# Designing a minibinder against Cse2/CasB

The binder covers a mostly helical surface of Cse2/CasB, a type I-E CRISPR-associated protein from Acetobacteraceae. Here the target offers nonpolar and aromatic side chains among acidic and basic ones, on a site that extends to a helix near its C-terminus.

Target sequence: MSGHHAGIVASKARSWWRALQPDPARGEPGDRAALAKLRRCGSVIDVLFEPAAQSLARSCGARGDDELARIALVAGVLAHVRADRSGLRVARQIGPVDATDGATALCKPVRFRRLLDMAEFDDCLRGFRRLVALADAEMNVRDLAESVFLWPRPDGRDSAAADRVRVRWVYEYWNAGEPEGDMPSDQVHDSVEELQS

Starting binder, 89 residues: MSERAAERLVRIFRELREEPPLPGESLKDFFFRKLFRALMRAMEEGDEEGLRDLIKVARVLERVPESEFEEALEFLERRVERRLREYRR

Predicted starting complex, target first:
Amino acid sequence: MSGHHAGIVASKARSWWRALQPDPARGEPGDRAALAKLRRCGSVIDVLFEPAAQSLARSCGARGDDELARIALVAGVLAHVRADRSGLRVARQIGPVDATDGATALCKPVRFRRLLDMAEFDDCLRGFRRLVALADAEMNVRDLAESVFLWPRPDGRDSAAADRVRVRWVYEYWNAGEPEGDMPSDQVHDSVEELQS
Amino acid sequence: MSERAAERLVRIFRELREEPPLPGESLKDFFFRKLFRALMRAMEEGDEEGLRDLIKVARVLERVPESEFEEALEFLERRVERRLREYRR
Repeated sequence: MSGHHAGIVASKARSWWRALQPDPARGEPGDRAALAKLRRCGSVIDVLFEPAAQSLARSCGARGDDELARIALVAGVLAHVRADRSGLRVARQIGPVDATDGATALCKPVRFRRLLDMAEFDDCLRGFRRLVALADAEMNVRDLAESVFLWPRPDGRDSAAADRVRVRWVYEYWNAGEPEGDMPSDQVHDSVEELQS
Repeated sequence: MSERAAERLVRIFRELREEPPLPGESLKDFFFRKLFRALMRAMEEGDEEGLRDLIKVARVLERVPESEFEEALEFLERRVERRLREYRR
């Protein structure tokens, strides 16, 4: 499973999510019934049987049971998001604004570690829904979709993609109050030398 | 860089040499998978300084393109090992 496919899934999921939302400024009613049904699903399997989740899976070109389950997970989590916060990545949103004081974090460090430990699909469904609720249902839809898609490690299987997204969340979480540093990618040796300072 | 962070990185370098990567896993993906485990251990052990140091490593190395990653790791490894020798005098 490649990060390229996760990017496609994230883009499709954002468009799918937007189409379900009511948008009074554009005269669009959305689909409140589909959202209500998705929100009531208590498991990834239940989400898989919803027509709205099946539509997302088709638009993503899902292949095999693993991808279907991951897309169902995305659908079940995104159904709880009510507003897109496109200017801020999720891990930055929930991290401490003061890196030396975990109490300043929306998602406290102990709770964040529990999220990093979640591996099974239904645990991820519950854990990410709680995270969305903690953020008052306002989150970066694209970033959340991509992250959630990559997150599961079912049956304890090693997954480079799942570990890579977790590292990115740890980095972003502990740098929530800081702009991303500009570092010349063509000066590898200089960048590594900075680690010694 | 704290002594504990340097020790954690040496462990990663050893594991990269001693273990096969997952099928299709690039060197950069392999390193970051091991780095994630080290970050989790640092958090579990309450090693705040080590965690901050490993996060700095992650930030720097994430921006290194795959074609340059092996060279970057070799450079980091030499510096980490030199740092540990200084601690153990």

At the start, binder helix 2 lies against target L116 and the stretch from D163 to V167, helix 3 meets target Y171 and W174, and helix 4 follows the target from H189 to Q196. Throughout, residues numbered above 100 are the target's and the rest are the binder's.

Each mutant is made from the best design so far, called the working design, and compared with it. All structures and outcomes here come from computer models judged at the interface, not from measurements.

1. What does M43->D/E68->L do, with one swap in helix 2 and one in helix 4? Prediction: the pair is deleterious. M43 rests against target L116 and makes a backbone hydrogen bond with R113, while E68 only grazes S185 and V188. The mutant cannot be placed reliably on the target. A carboxylate beside a leucine is a plausible cause, though either swap could be responsible.

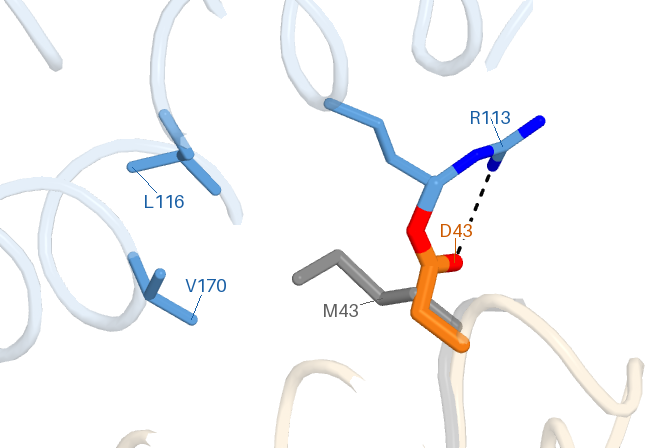
Binder swap M43->D near target R113, L116 and V170, with the old side chain gray, the new one orange and target residues blue. In every panel, a dashed line is a polar contact in that particular model; some don't hold up in repeat predictions, and the text doesn't count them.

2. How does F36->D in helix 2 fare? Prediction: modelled binding is weaker. The phenylalanine ring lies across target D163, R166 and V167, and with aspartate there the binder's position becomes uncertain. Aspartate might in principle pair with R166, but it probably leaves V167 uncovered and brings a negative charge close to D163.

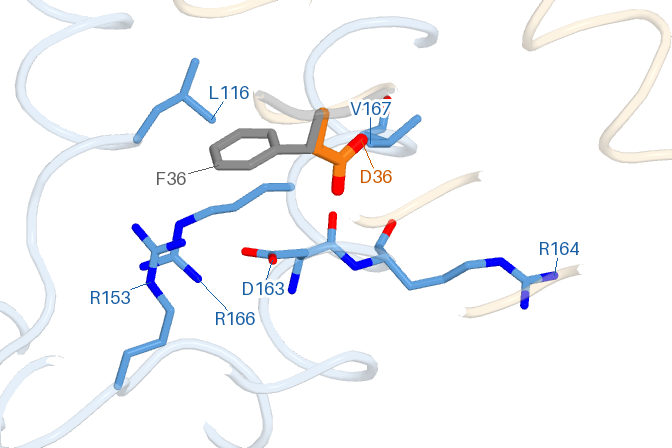
Binder swap F36->D, laid onto the earlier pose, with target D163, R166 and V167.

3. What about D29->E/M40->R, both in helix 2? Prediction: these swaps are deleterious. D29 forms a salt bridge with target R164, and M40 sits on L116. Glutamate keeps the charge but lengthens the reach, while arginine adds charge at a nonpolar contact. No dependable complex emerges to show which matters.

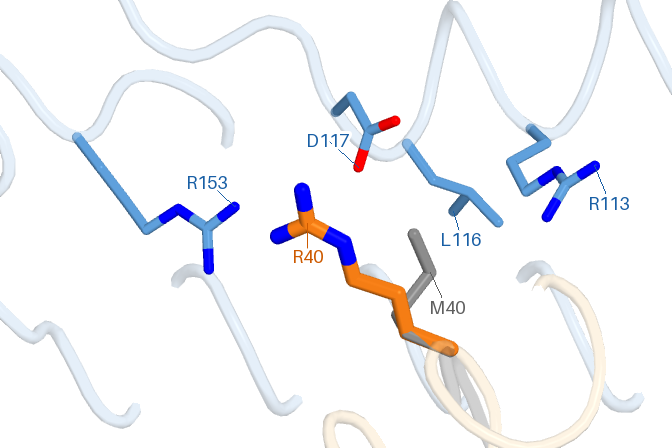
Binder swap M40->R, laid onto the earlier pose, with target R113, L116 and D117.

4. What comes of F32->Y/E68->D, in helices 2 and 4? Prediction: the pair is neutral and is not kept. Tyrosine covers target R164 and V167 just as phenylalanine does, suggesting that either ring will serve. The shorter D68 has no lasting contact with the target, and binder M43 loses its contact with L116.

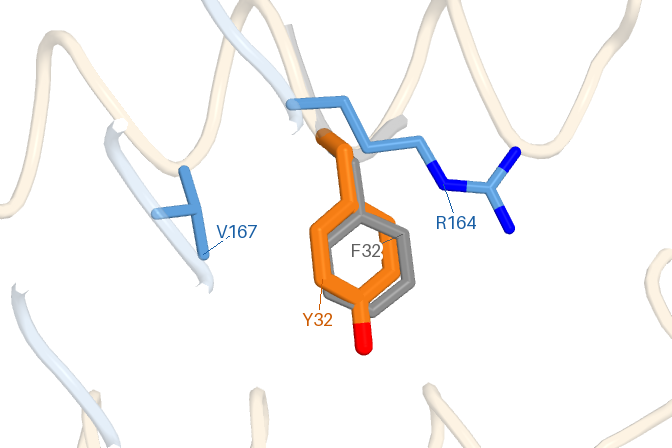
Binder swap F32->Y with target R164 and V167.

5. How does the design respond to F36->S/E68->F/R79->H? Prediction: computed binding weakens. The swaps remove the helix 2 ring from target D163, R166 and V167, put a ring at the rim near S185, and replace the helix 4 arginine that pairs with E193 and touches Q196. The new contacts cannot be read with confidence. Losing nonpolar bulk at position 36 would fit mutant 2, but that swap is not isolated here.

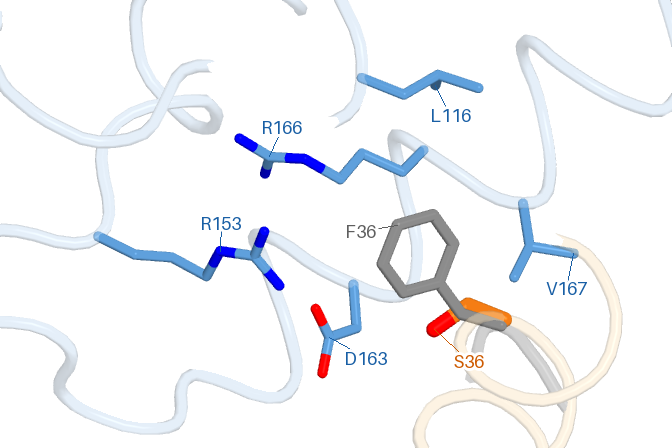
Binder swap F36->S, laid onto the earlier pose, with target D163, R166 and V167.

6. What is the effect of V57->L in helix 3? Prediction: it is deleterious. V57 touches target L195, and with leucine the binder has no well-defined placement. Both side chains are nonpolar, so the likely issue is size or shape: leucine reaches farther and branches at a different point.

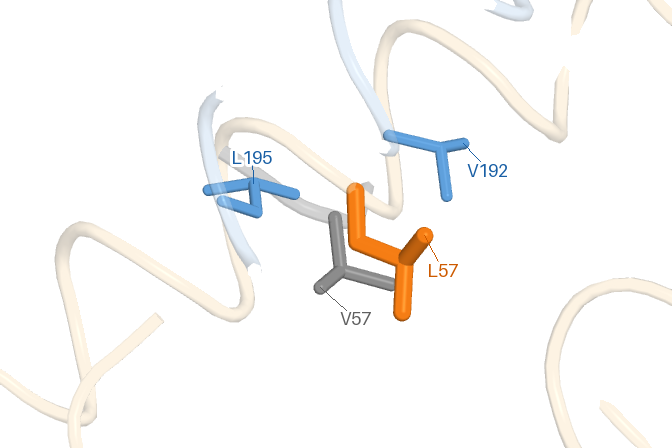
Binder swap V57->L with target V192 and L195.

7. What happens with R33->K/E62->R/R79->A, spread over helices 2, 3 and 4? Prediction: weaker binding is expected. R33 pairs with target D158 and leans on D163, R79 pairs with E193, and E62 just reaches R164. Alanine cannot form a salt bridge, and an arginine at 62 could repel R164, but the modelled complex is too uncertain to assign blame.

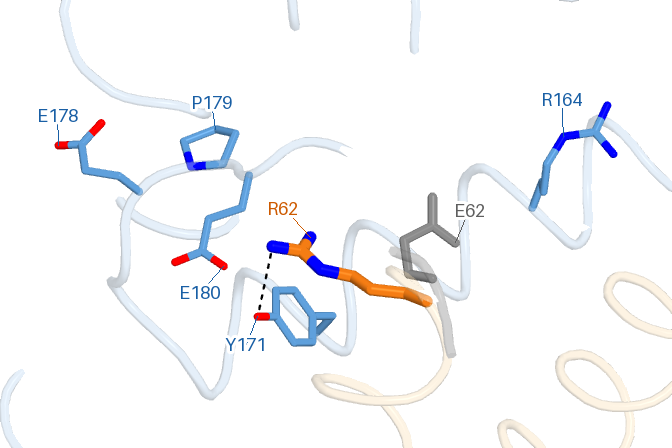
Binder swap E62->R with target R164, Y171 and E178.

8. What does M40->K do in helix 2? Prediction: it is neutral, and methionine stays. Lysine trades the nonpolar contact with target L116 for a salt bridge to D117. Elsewhere, binder R63 gains a contact with M183, while R33 loses its bridge to D158 and F36 no longer touches D163. The gains and losses appear to cancel.

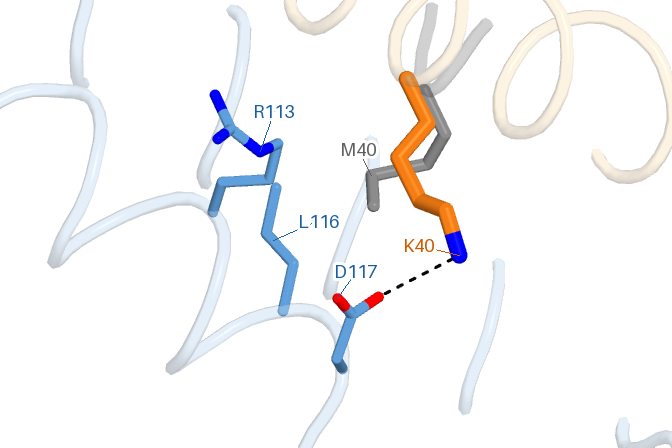
Binder swap M40->K with target R113, L116 and D117.

9. How does L39->A/E62->Q, in helices 2 and 3, compare? Prediction: the combination is deleterious. L39 covers target V167, whereas E62 only brushes R164. Shortening the leucine may expose a nonpolar patch, although the mutant yields no trustworthy arrangement and the two swaps cannot be separated.

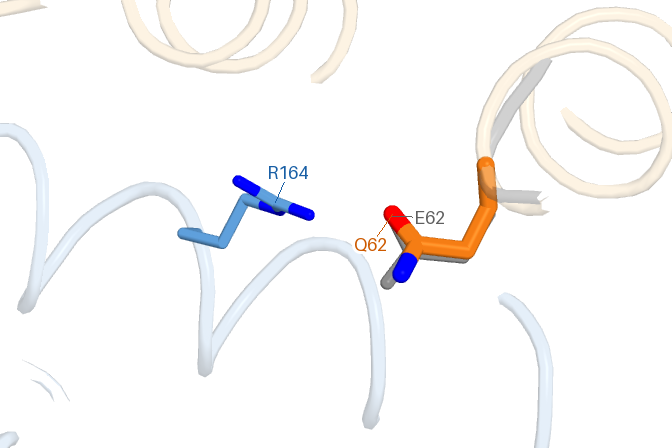
Binder swap E62->Q, laid onto the earlier pose, with target R164.

10. What follows from E44->V/V80->A, in helices 2 and 4? Prediction: modelled binding is weaker. Both residues are peripheral, with E44 skimming target R113 and V80 skimming Q196, yet the binder's placement becomes unreliable. Such faint contacts do not explain the result.

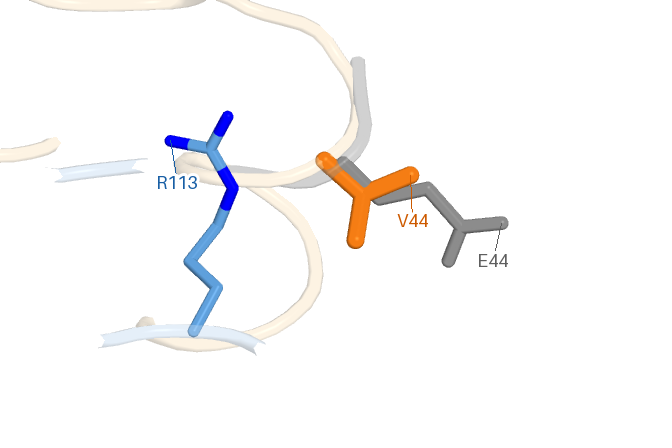
Binder swap E44->V with target R113.

11. How does F36->L/R79->V fare, also in helices 2 and 4? Prediction: the pair is beneficial, and this becomes the working design. Leucine keeps the contacts with target D163, R166 and V167, which suggests that position 36 needs nonpolar bulk but not a ring. V79 still touches Q196 but gives up the salt bridge to E193, and binder R33 and R37 both lose their bridges to D158. Those charge pairs seem dispensable here, though the contacts do not reveal where the gain comes from.

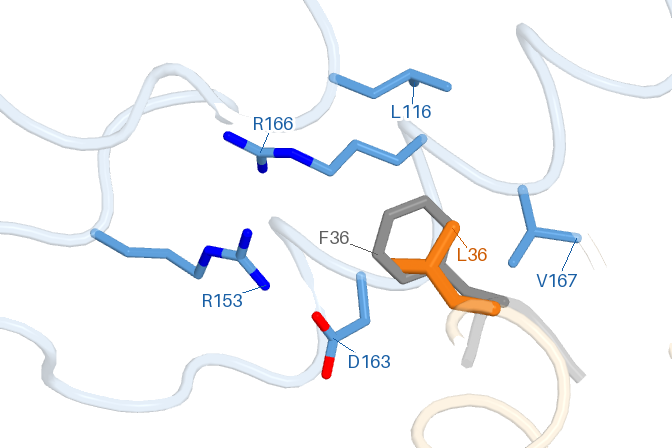
Binder swap F36->L with target D163, R166 and V167.

12. What about L39->I/I55->L/K56->R, in helices 2 and 3? Prediction: together they are deleterious. In the working design, L39 lies on target V167 and V170, I55 meets Y171 and W174, and K56 has no persistent partner. The mutant has no clear position on the target. Each swap preserves chemical class, so altered shape is a reasonable suspect.

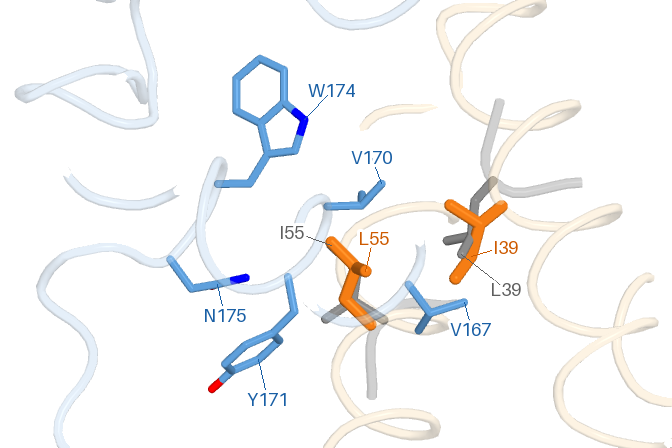
Binder swaps I55->L and L39->I with target V167, V170, Y171 and W174.

13. What does F75->R do in helix 4? Prediction: computed binding is about the same, so the swap is dropped. F75 touches the target in the starting design but makes no regular contact in the working design, and arginine only grazes V192 and E193. Little seems to be lost or gained.

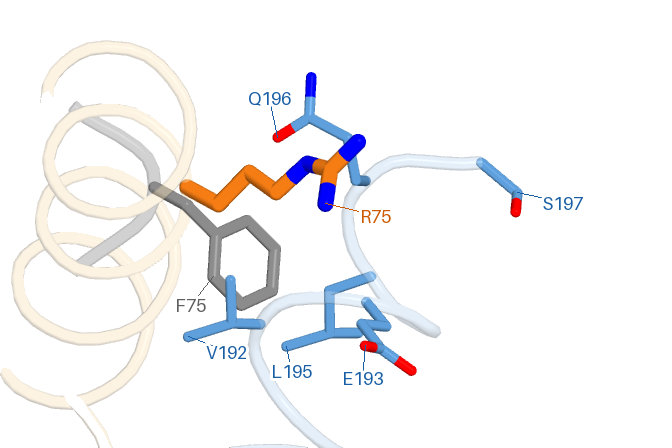
Binder swap F75->R with target V192 and E193.

14. What comes of M40->Q/E62->K/R82->K, across helices 2, 3 and 4? Prediction: the set is deleterious. M40 now contacts target L116 and D117, and E62 sits against Y171 and hydrogen bonds to it, while R82 has no stable contact. Lysine cannot accept a hydrogen bond as glutamate does, and glutamine is more polar than methionine. Either could matter, but the mutant's arrangement is too doubtful to tell.

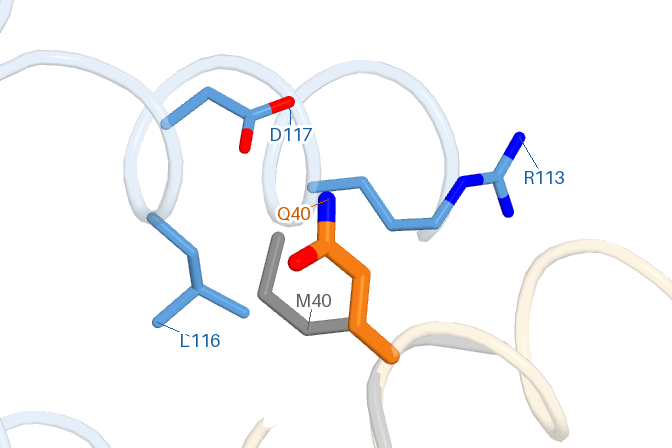
Binder swap M40->Q, laid onto the earlier pose, with target R113, L116 and D117.

15. How does the design respond to R11->E/L61->Y/F75->L, in helices 1, 3 and 4? Prediction: stronger binding is expected, and all three swaps are carried forward. None of the old side chains holds a steady target contact. Now Y61 reaches target V192 and L75 settles against H189 and V192, while E11 stays out of the interface. Binder R82 also gains a salt bridge to E193 and a hydrogen bond to Q196, and R59 meets G177. Fuller coverage of the target's C-terminal helix probably helps, though no single swap can be credited.

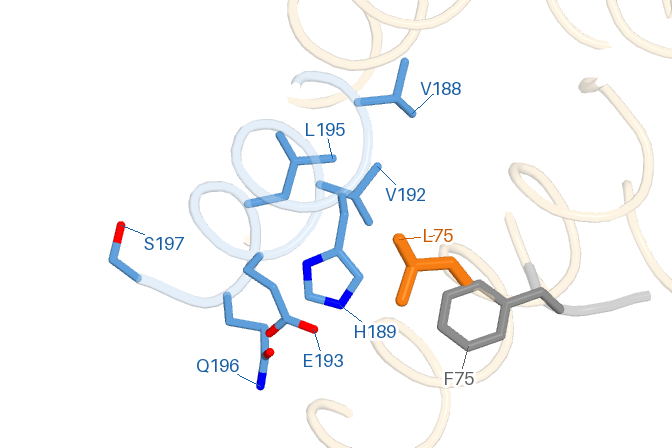
Binder swap F75->L with target H189, V192 and E193.

16. What is the effect of I55->A in helix 3? Prediction: it is strongly beneficial and joins the working design. Isoleucine touches target V170, Y171, W174 and A176, whereas alanine keeps only Y171. Other binder residues gain, however: K56 reaches A176, R59 hydrogen bonds to the A176 backbone, and M40 makes a backbone hydrogen bond with R113. The smaller side chain may let the target loop around A176 settle closer to helix 3.

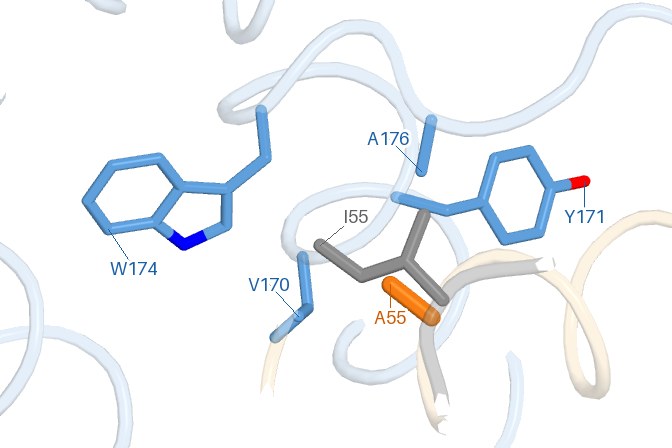
Binder swap I55->A with target V170, Y171, W174 and A176.

17. What happens with A58->L, also in helix 3? Prediction: modelled binding is much weaker, and alanine stays. A58 makes only glancing contact with target V167 and Y171, and the leucine mutant gives no credible complex. The alanine probably occupies a tight spot, so light contact need not mean spare room.

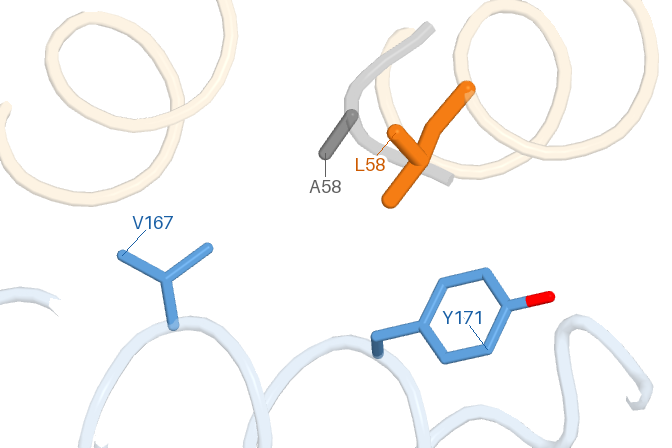
Binder swap A58->L with target V167 and Y171.

The best design overall is mutant 16, which carries R11->E/F36->L/I55->A/L61->Y/F75->L/R79->V. Its predicted binding is much stronger than that of the starting design, and its interface is modelled with confidence.

Final binder: MSERAAERLVEIFRELREEPPLPGESLKDFFFRKLLRALMRAMEEGDEEGLRDLAKVARVYERVPESEFEEALELLERVVERRLREYRR

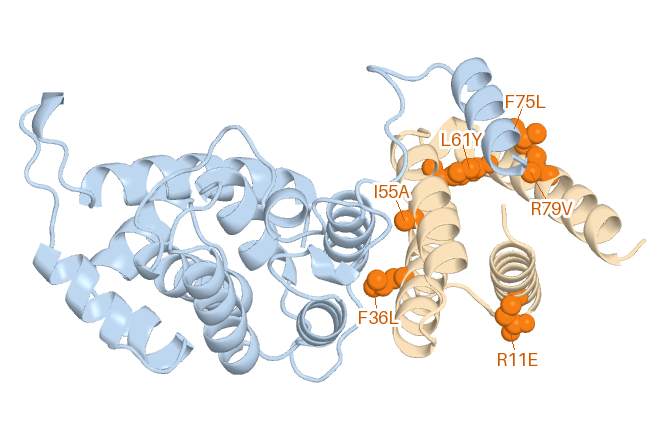
The whole final complex, with the target pale blue, the binder pale orange and side chains that differ from the start as orange spheres.

Against this target, the predictions favor a nonpolar face on binder helix 2. An aromatic ring at 32 and leucines at 36 and 39 cover the area around target V167, while methionines at 40 and 43 cover L116, with lysine tolerated at 40. Binder D29 and E44 flank this face with salt bridges to target R164 and R113.

On helix 3, they favor small side chains facing target Y171, and alanine at 55 and 58 has the clearest support from single swaps. Around these, binder E62 hydrogen bonds to Y171 and R59 engages the target loop from A176 to P179. Binder Y61, L75 and V79 gather around target V192, with R82 pairing with E193, although the evidence for these comes from combined swaps.

The predictions argue against aspartate at binder position 36 and against enlarging 57 or 58 to leucine. More tentatively, they discourage replacing L39, M43 or E62. Overall, they favor side chains sized to fit this surface, even at the cost of a few salt bridges.